# Substitutions in a minibinder against an Asgard Roadblock/LAMTOR2 protein

The target is a Roadblock/LAMTOR2 domain-containing protein from the Asgard group: MRLERKIAYALAKELKDITQEAKLEALAILTATGDRVAFYAGDKTANSTELSAIGAALVAAARLALERLSYAPINDVMVRGKNGFLILKSIGDFHLVGGTSDIEEFKNAIAVLSNHAPTIADILSYVQIDEDELHM

The starting design is a 76-residue minibinder: SDYEARRRAAMRIVHAAIAAALSLLLGGSGIESVDIDNDRDVVRVVAKDGRALTAKLTRFEASPDHLYLEFDITAN

Folding the sequences together gives this model.
């Protein structure tokens, strides 16, 4: 099932605003199973399929890794390399995943994502999930 | 009592995930090899077309609210 036009527009606008404010190259929203709900890339073309696949793998790995340490379900995952970073933030059953090659923006991106998370959560509260997507 | 053992187990899970992610990034013509060195914290994936990615996990910090990972990633 595709998103309602109003919801899709609101998500796209918010992702664009976040991407510009955080200076990210790309930003995606994923379901708990890794399906892409929304995507925005700046001037550089980012592969939405690759970002979604990496995000899904990261969510699954972080959940299992934190369980080994007896921690609560994940909220944030941050991956930083020499030439860039990736941030994942959980918003209910959805995951916001974004990154860039500009490592100087790491702390700002964390703050911007945290500041916008309530707005994303409000928009996502209107998303209906099919019975098949909820079934374990 | 065995926090370091649990931490190493968590790190092994991360290495497996990184191997999967690198394999997806190299995709295309298929994967020639995947090498995970849990003692050196290095994952190397080589595609059949000769492209390769190596990721070294240089920092692993976990707390109740987040997981922070640093990698040194190189392409050959």
């Amino acid at each position: 099932m595709r998103l309602e036009r109003k919801i899709a527009y609101a998500l796209a606008k918010e992702l664009k605003d976040i991407t510009q404010e955080a200076k990210l190259e790309a930003l995606a929203i994923l379901t708990a199973t890794g399906d892409r709900v929304a995507f925005y890339a700046g001037d550089k073309t980012a592969n939405s399929t690759e970002l979604s696949a990496i995000g899904a793998a990261l969510v699954a790995a972080a959940r299992l890794a934190l369980e080994r340490l007896s921690y609560a379900p994940i909220n944030d995952v941050m991956v930083r390399g020499k030439n860039g970073f990736l941030i994942l933030k959980s918003i209910g059953d959805f995951h916001l995943v974004g990154g860039t090659s500009d490592i100087e923006e790491f702390k700002n991106a964390i703050a911007v994502l945290s500041n916008h998370a309530p707005t994303i959560a409000d928009i996502l509260s209107y998303v209906q999930i099919d019975e098949d997507e909820l079934h374990m | 009592s065995d926090y370091e053992a649990r931490r190493r187990a968590a790190m092994r899970i991360v290495h497996a995930a990184i191997a999967a992610a690198l394999s997806l990034l190299l995709g295309g013509s298929g994967i020639e090899s995947v090498d995970i060195d849990n003692d050196r914290d290095v994952v190397r994936v080589v595609a059949k077309d000769g492209r390769a990615l190596t990721a070294k996990l240089t920092r692993f910090e976990a707390s109740p609210d987040h997981l922070y990972l640093e990698f040194d990633i190189t392409a050959n």

The target's site has a helical face, rich in alanine and leucine, running from E50 to L69, and an exposed strand from D76 to G81. A loop carrying Y71 joins them. The binder lays its first helix on the helical face and pairs its fourth strand with the exposed strand. All structures and effects here are computed rather than measured, with each effect drawn from a comparison of predicted interfaces.

## A10→I

Binder A10, in the first helix, rests against target A65 and L69. What happens if it grows into isoleucine?

The substitution is predicted to be severely damaging, and the starting design remains the baseline. The mutant cannot be placed reliably on the target. Probably the helices approach so closely here that a methyl group fits and a branched side chain does not.

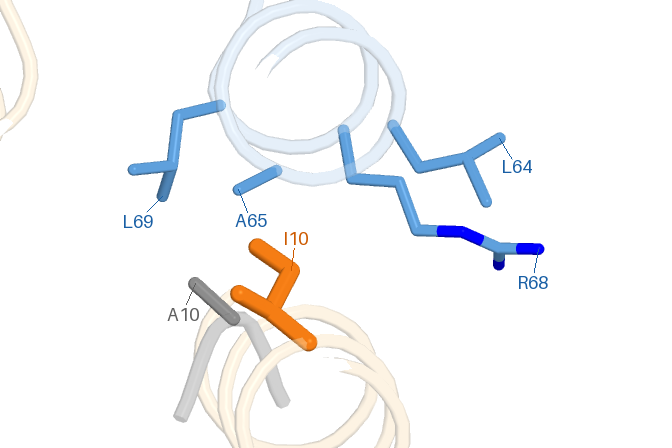
A10→I near target A65 and L69, with the old side chain in gray, the new one in orange and target residues in blue. Dashes in these pictures mark polar contacts in a single prediction; the text counts only contacts that most of the models share.

## R7→A

On the same helix, binder R7 only grazes target L69. How does alanine fare in its place?

Alanine is predicted to be damaging and is not kept. No dependable binding arrangement emerges, and arginine's faint contact does not explain why.

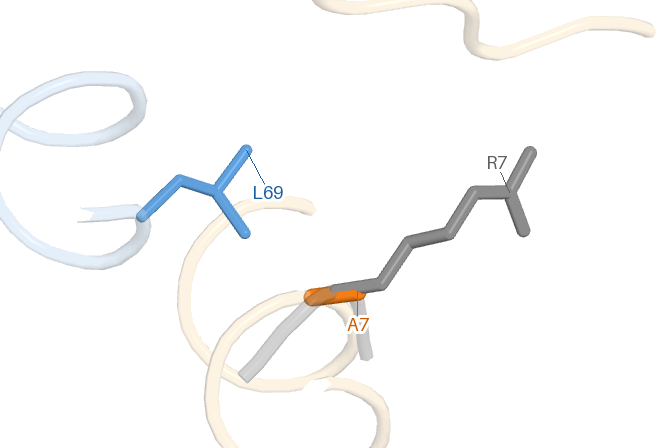
R7→A beside target L69.

## L69→Y

The binder's own L69, in the fourth strand, makes backbone hydrogen bonds with target M78 and R80 and leans on V79. What does tyrosine do here?

It is predicted to be damaging, so leucine stays. The mutant's position on the target is uncertain, but a rigid ring with a polar tip may be a poor match for the space leucine occupies.

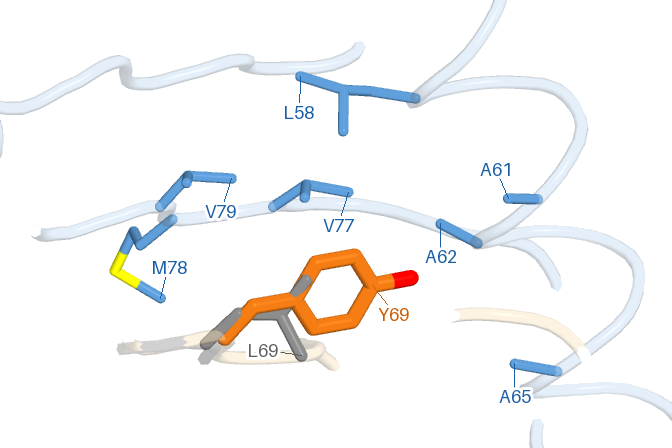
Binder L69→Y among target L58, A61, A62 and V79.

## L69→W

And if binder L69, against target V79, becomes tryptophan?

This too is predicted to be damaging, and the baseline stands. There is no trustworthy complex to inspect, though the result suggests that added hydrophobic surface cannot make up for a mismatch in shape.

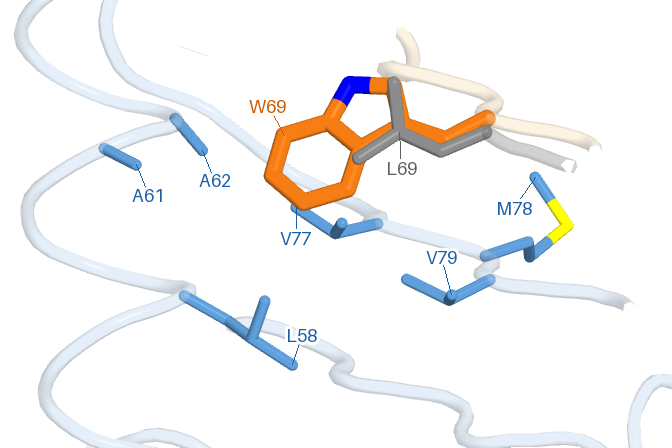
Binder L69→W among target L58, A61, A62 and V79.

## P64→L

Binder P64 sits in the loop before the fourth strand, touching target Y71. What follows from putting leucine there?

The predicted effect is damaging, and proline is retained. How the mutant would dock is unclear. Because proline restricts its own backbone, it may hold the loop in a shape that meets Y71.

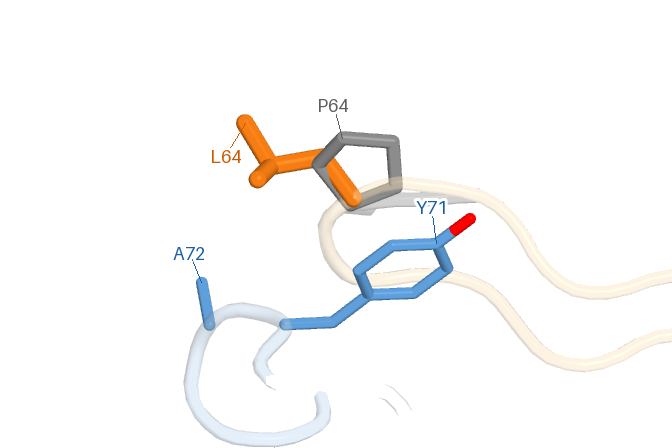
P64→L next to target Y71 and A72.

## A17→R

Binder A17, in the first helix, lies just within reach of target A57 and A61. How does the interface respond to arginine?

Arginine is predicted to be tolerated, with no clear change, and the baseline keeps alanine. The new side chain lies against target A60 and A61. Elsewhere, binder E70 settles against target R80, while binder I13 loses target A61, so gains and losses may cancel.

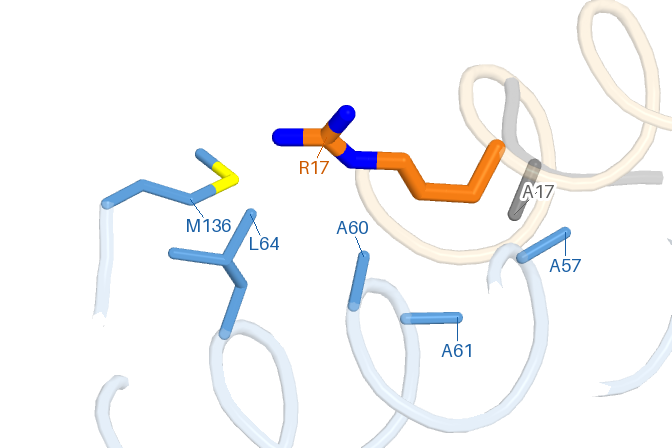
A17→R with target A57, A60, A61 and L64.

## L69→V

Valine is common in β-strands. What does it do in place of binder L69, which pairs with target M78 and R80 and touches V79?

Here it is predicted to be severely damaging, and leucine stays. No reliable placement is found. Valine may be too short to fill the space between the target's strand and helix; alongside the aromatic mutants, this suggests a need for a particular size and shape.

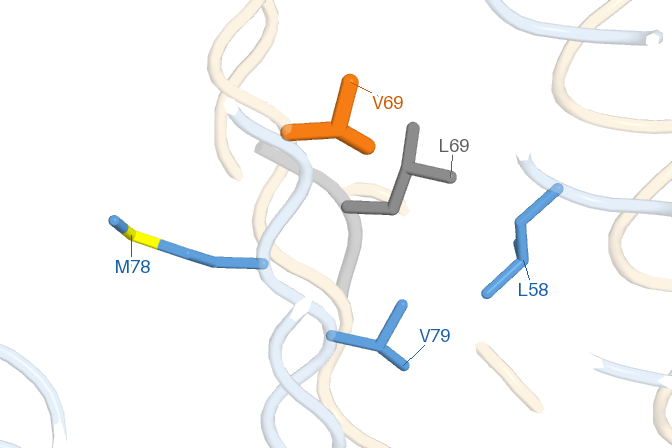
Binder L69→V near target L58, M78 and V79.

## E70→M

Binder E70, in the fourth strand, makes only glancing contact with target R80. What if it becomes methionine?

The exchange is predicted to be damaging and is set aside. The mutant's contacts cannot be read with confidence. One possibility is that a negative charge near R80 helps even without a steady salt bridge.

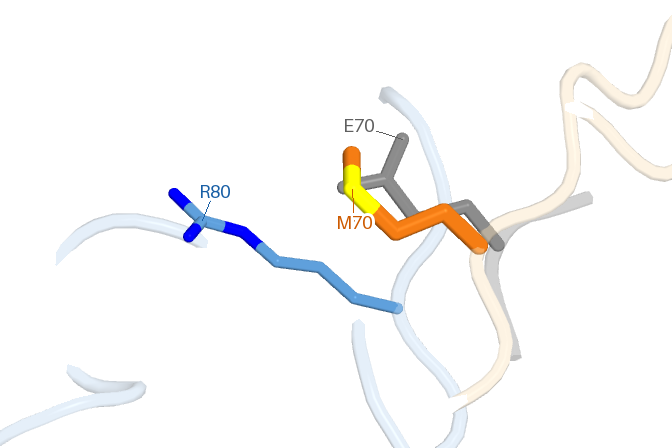
E70→M opposite target R80.

## Y68→D

On the same strand, binder Y68 lies across target M78, R80 and F106. How does aspartate compare?

Aspartate is predicted to be damaging, leaving the baseline as it is. The complex is poorly defined. A short carboxylate might attract R80, but it probably cannot replace the broad packing surface of a ring.

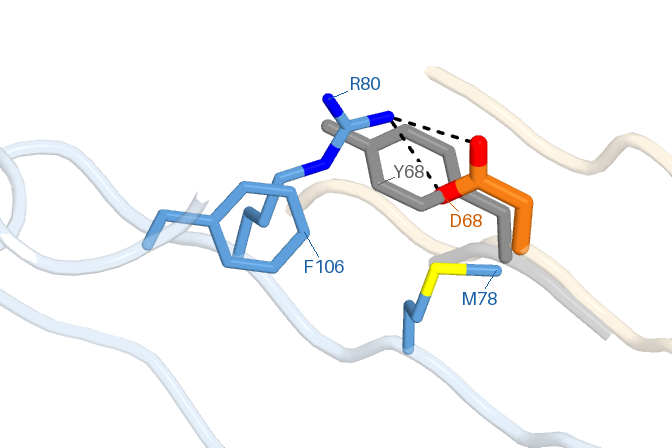
Y68→D with target M78, R80 and F106.

## D65→G

Binder D65, in the loop entering the fourth strand, forms a backbone hydrogen bond with target D76. What comes of removing its side chain by changing it to glycine?

The substitution is predicted to be strongly advantageous, and this mutant becomes the baseline. The G65 backbone now hydrogen-bonds with target Y71 and N75 as well as D76. Binder H66 gains a hydrogen bond to target D76 and gives up contact with M78.

Glycine reaches backbone angles that other residues find costly, which probably lets the loop fit against the target. Removing a negative charge near D76 may also help.

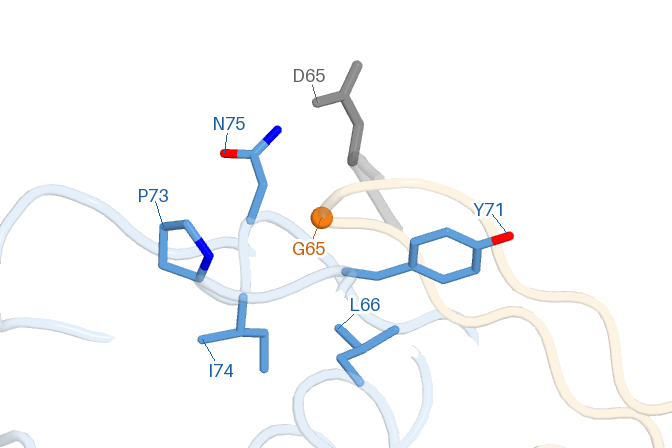
D65→G beside target Y71, P73, I74 and N75.

## L24→V

With G65 in place, consider binder L24, which touches target A53 from the first helix. What does valine do here?

Valine is predicted to be advantageous and joins G65 in the baseline. Although smaller, it touches target E50 and I54 as well as A53. Its compact branches may nest more neatly against the target helix.

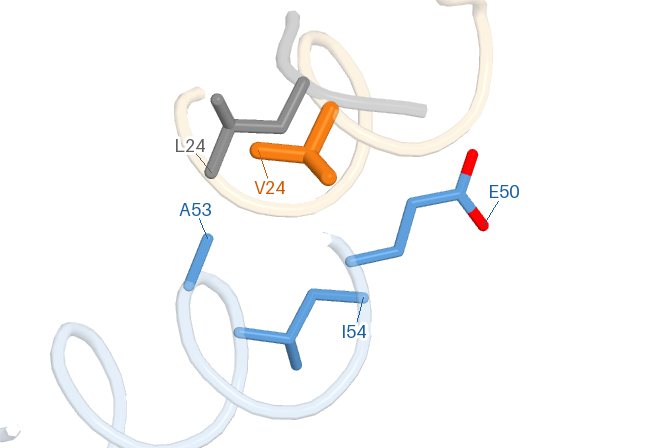
L24→V against target E50, A53 and I54.

## A20→V

One helical turn away, binder A20 has no consistent contact with the target. What if it also becomes valine?

The prediction is an advantageous change, so the baseline now carries V20, V24 and G65. V20 reaches target A57, plausibly filling a gap over that small residue. Farther off, binder R6 gains a hydrogen bond to the backbone of target L69.

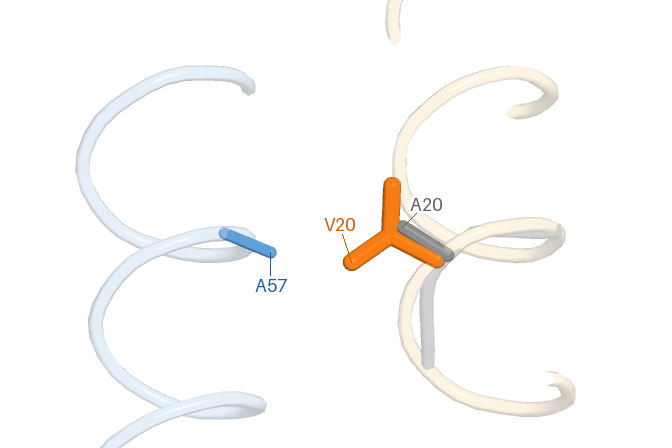
A20→V facing target A57.

## L69→I

Binder L69 still pairs with target M78 and R80 and rests on V79. How does its isomer, isoleucine, fare?

It is predicted to be damaging and is not carried forward. Isoleucine keeps those same contacts, while binder D72 picks up target K82 and binder R6 loses its hydrogen bond to target L69. These shifts give no clear explanation, but all the mutants at this position are consistent with a space suited to leucine's length and branching.

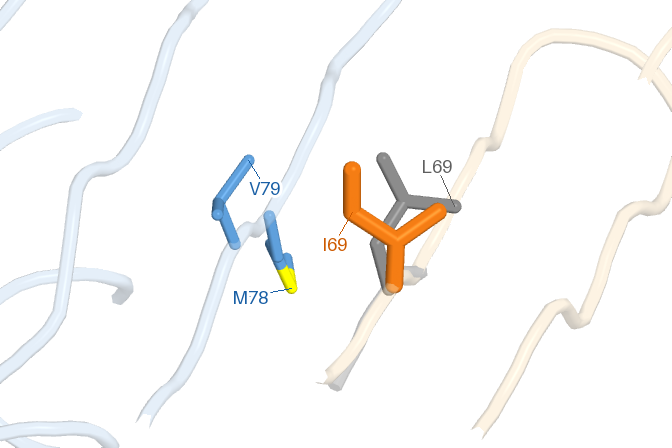
Binder L69→I beside target M78 and V79.

## L25→W

Binder L25 meets target I54 from the first helix. What is the effect of tryptophan?

The larger residue is predicted to be damaging, so L25 remains. Tryptophan still touches I54 and finds no new partner. The contacts leave the cause open, although the ring may simply fit less well.

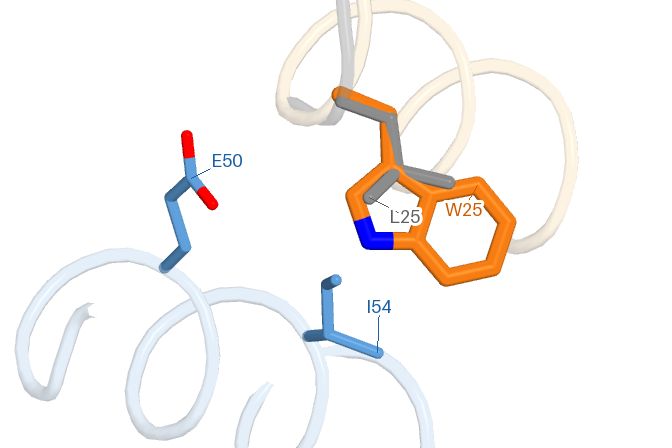
L25→W near target E50 and I54.

## Y68→F

Binder Y68 covers target M78, R80 and F106. What happens when phenylalanine replaces it, removing only the hydroxyl?

This is predicted to be tolerated, about level with the baseline, which keeps tyrosine. The ring holds the same partners. Binder E70 gains packing and a salt bridge with target R80, but binder R59 brings a like charge near that arginine, and binder R6 loses its hydrogen bond to target L69. Taken with the aspartate mutant, this suggests that the ring matters more than the hydroxyl.

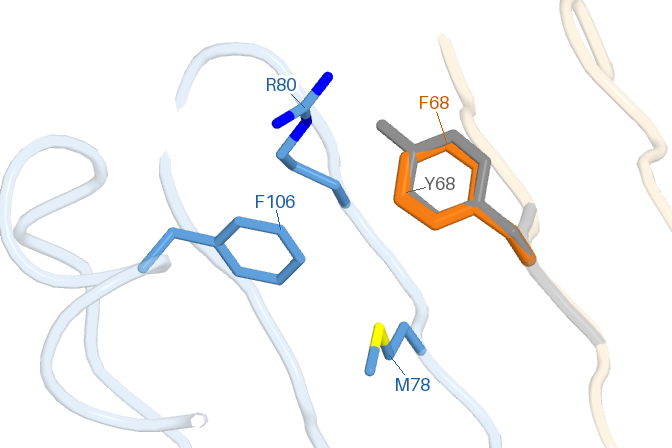
Y68→F with target M78, R80 and F106.

## G65→Y

Binder G65 hydrogen-bonds through its backbone with target Y71, N75 and D76. How does tyrosine behave in this loop?

Tyrosine is predicted to be severely damaging, and glycine stays. Y65 lies against target P73 and N75 and keeps the backbone bonds to N75 and D76, but the bond to Y71 disappears, as does the one from binder R6 to target L69. As with aspartate, a side chain here probably prevents the loop's closest fit.

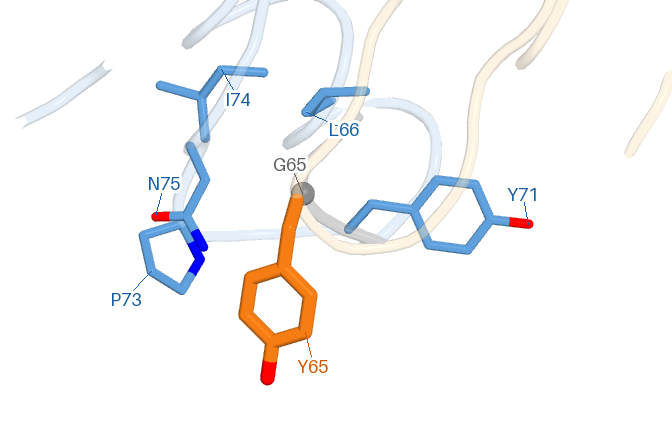
G65→Y beside target Y71, P73, I74 and N75.

## A20→V/L24→V/D65→G

The best design overall carries A20→V/L24→V/D65→G, a combination predicted to be strongly advantageous over the start, with a confidently modelled interface.

Its sequence is: SDYEARRRAAMRIVHAAIAVALSVLLGGSGIESVDIDNDRDVVRVVAKDGRALTAKLTRFEASPGHLYLEFDITAN

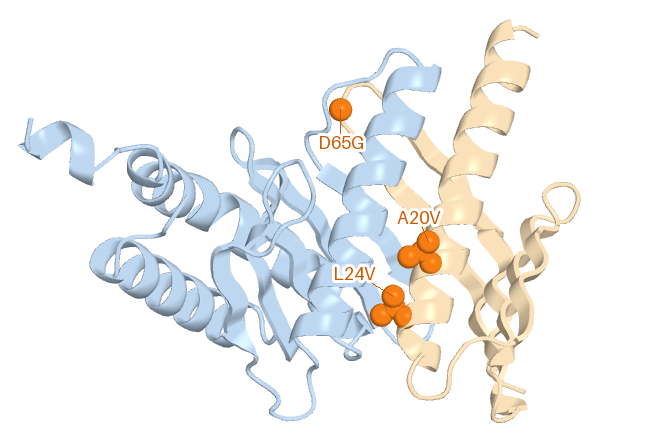
The whole final complex, with the target in pale blue, the binder in pale orange and the side chains that differ from the start as orange spheres.

## What does this target want from a binder?

The predictions favor backbone pairing along target D76 to R80, supplied by binder L67, L69 and F71 and extended into the target's loop by glycine at binder position 65. Nearby on the binder, they favor proline at 64, an aromatic ring at 68 and leucine at 69, which outperforms the larger, smaller and isomeric replacements tried.

Against the target's helical face, they favor modest nonpolar side chains on the binder: alanine at 10, valine at 20 and 24, and leucine at 25. Position 17 accepts either alanine or arginine.

They disfavor added bulk at binder positions 10 and 25, aspartate or tyrosine at 65, and aspartate at 68. They also favor keeping binder R7 and E70, where replacement is predicted to be damaging even though the original side chains scarcely reach the target.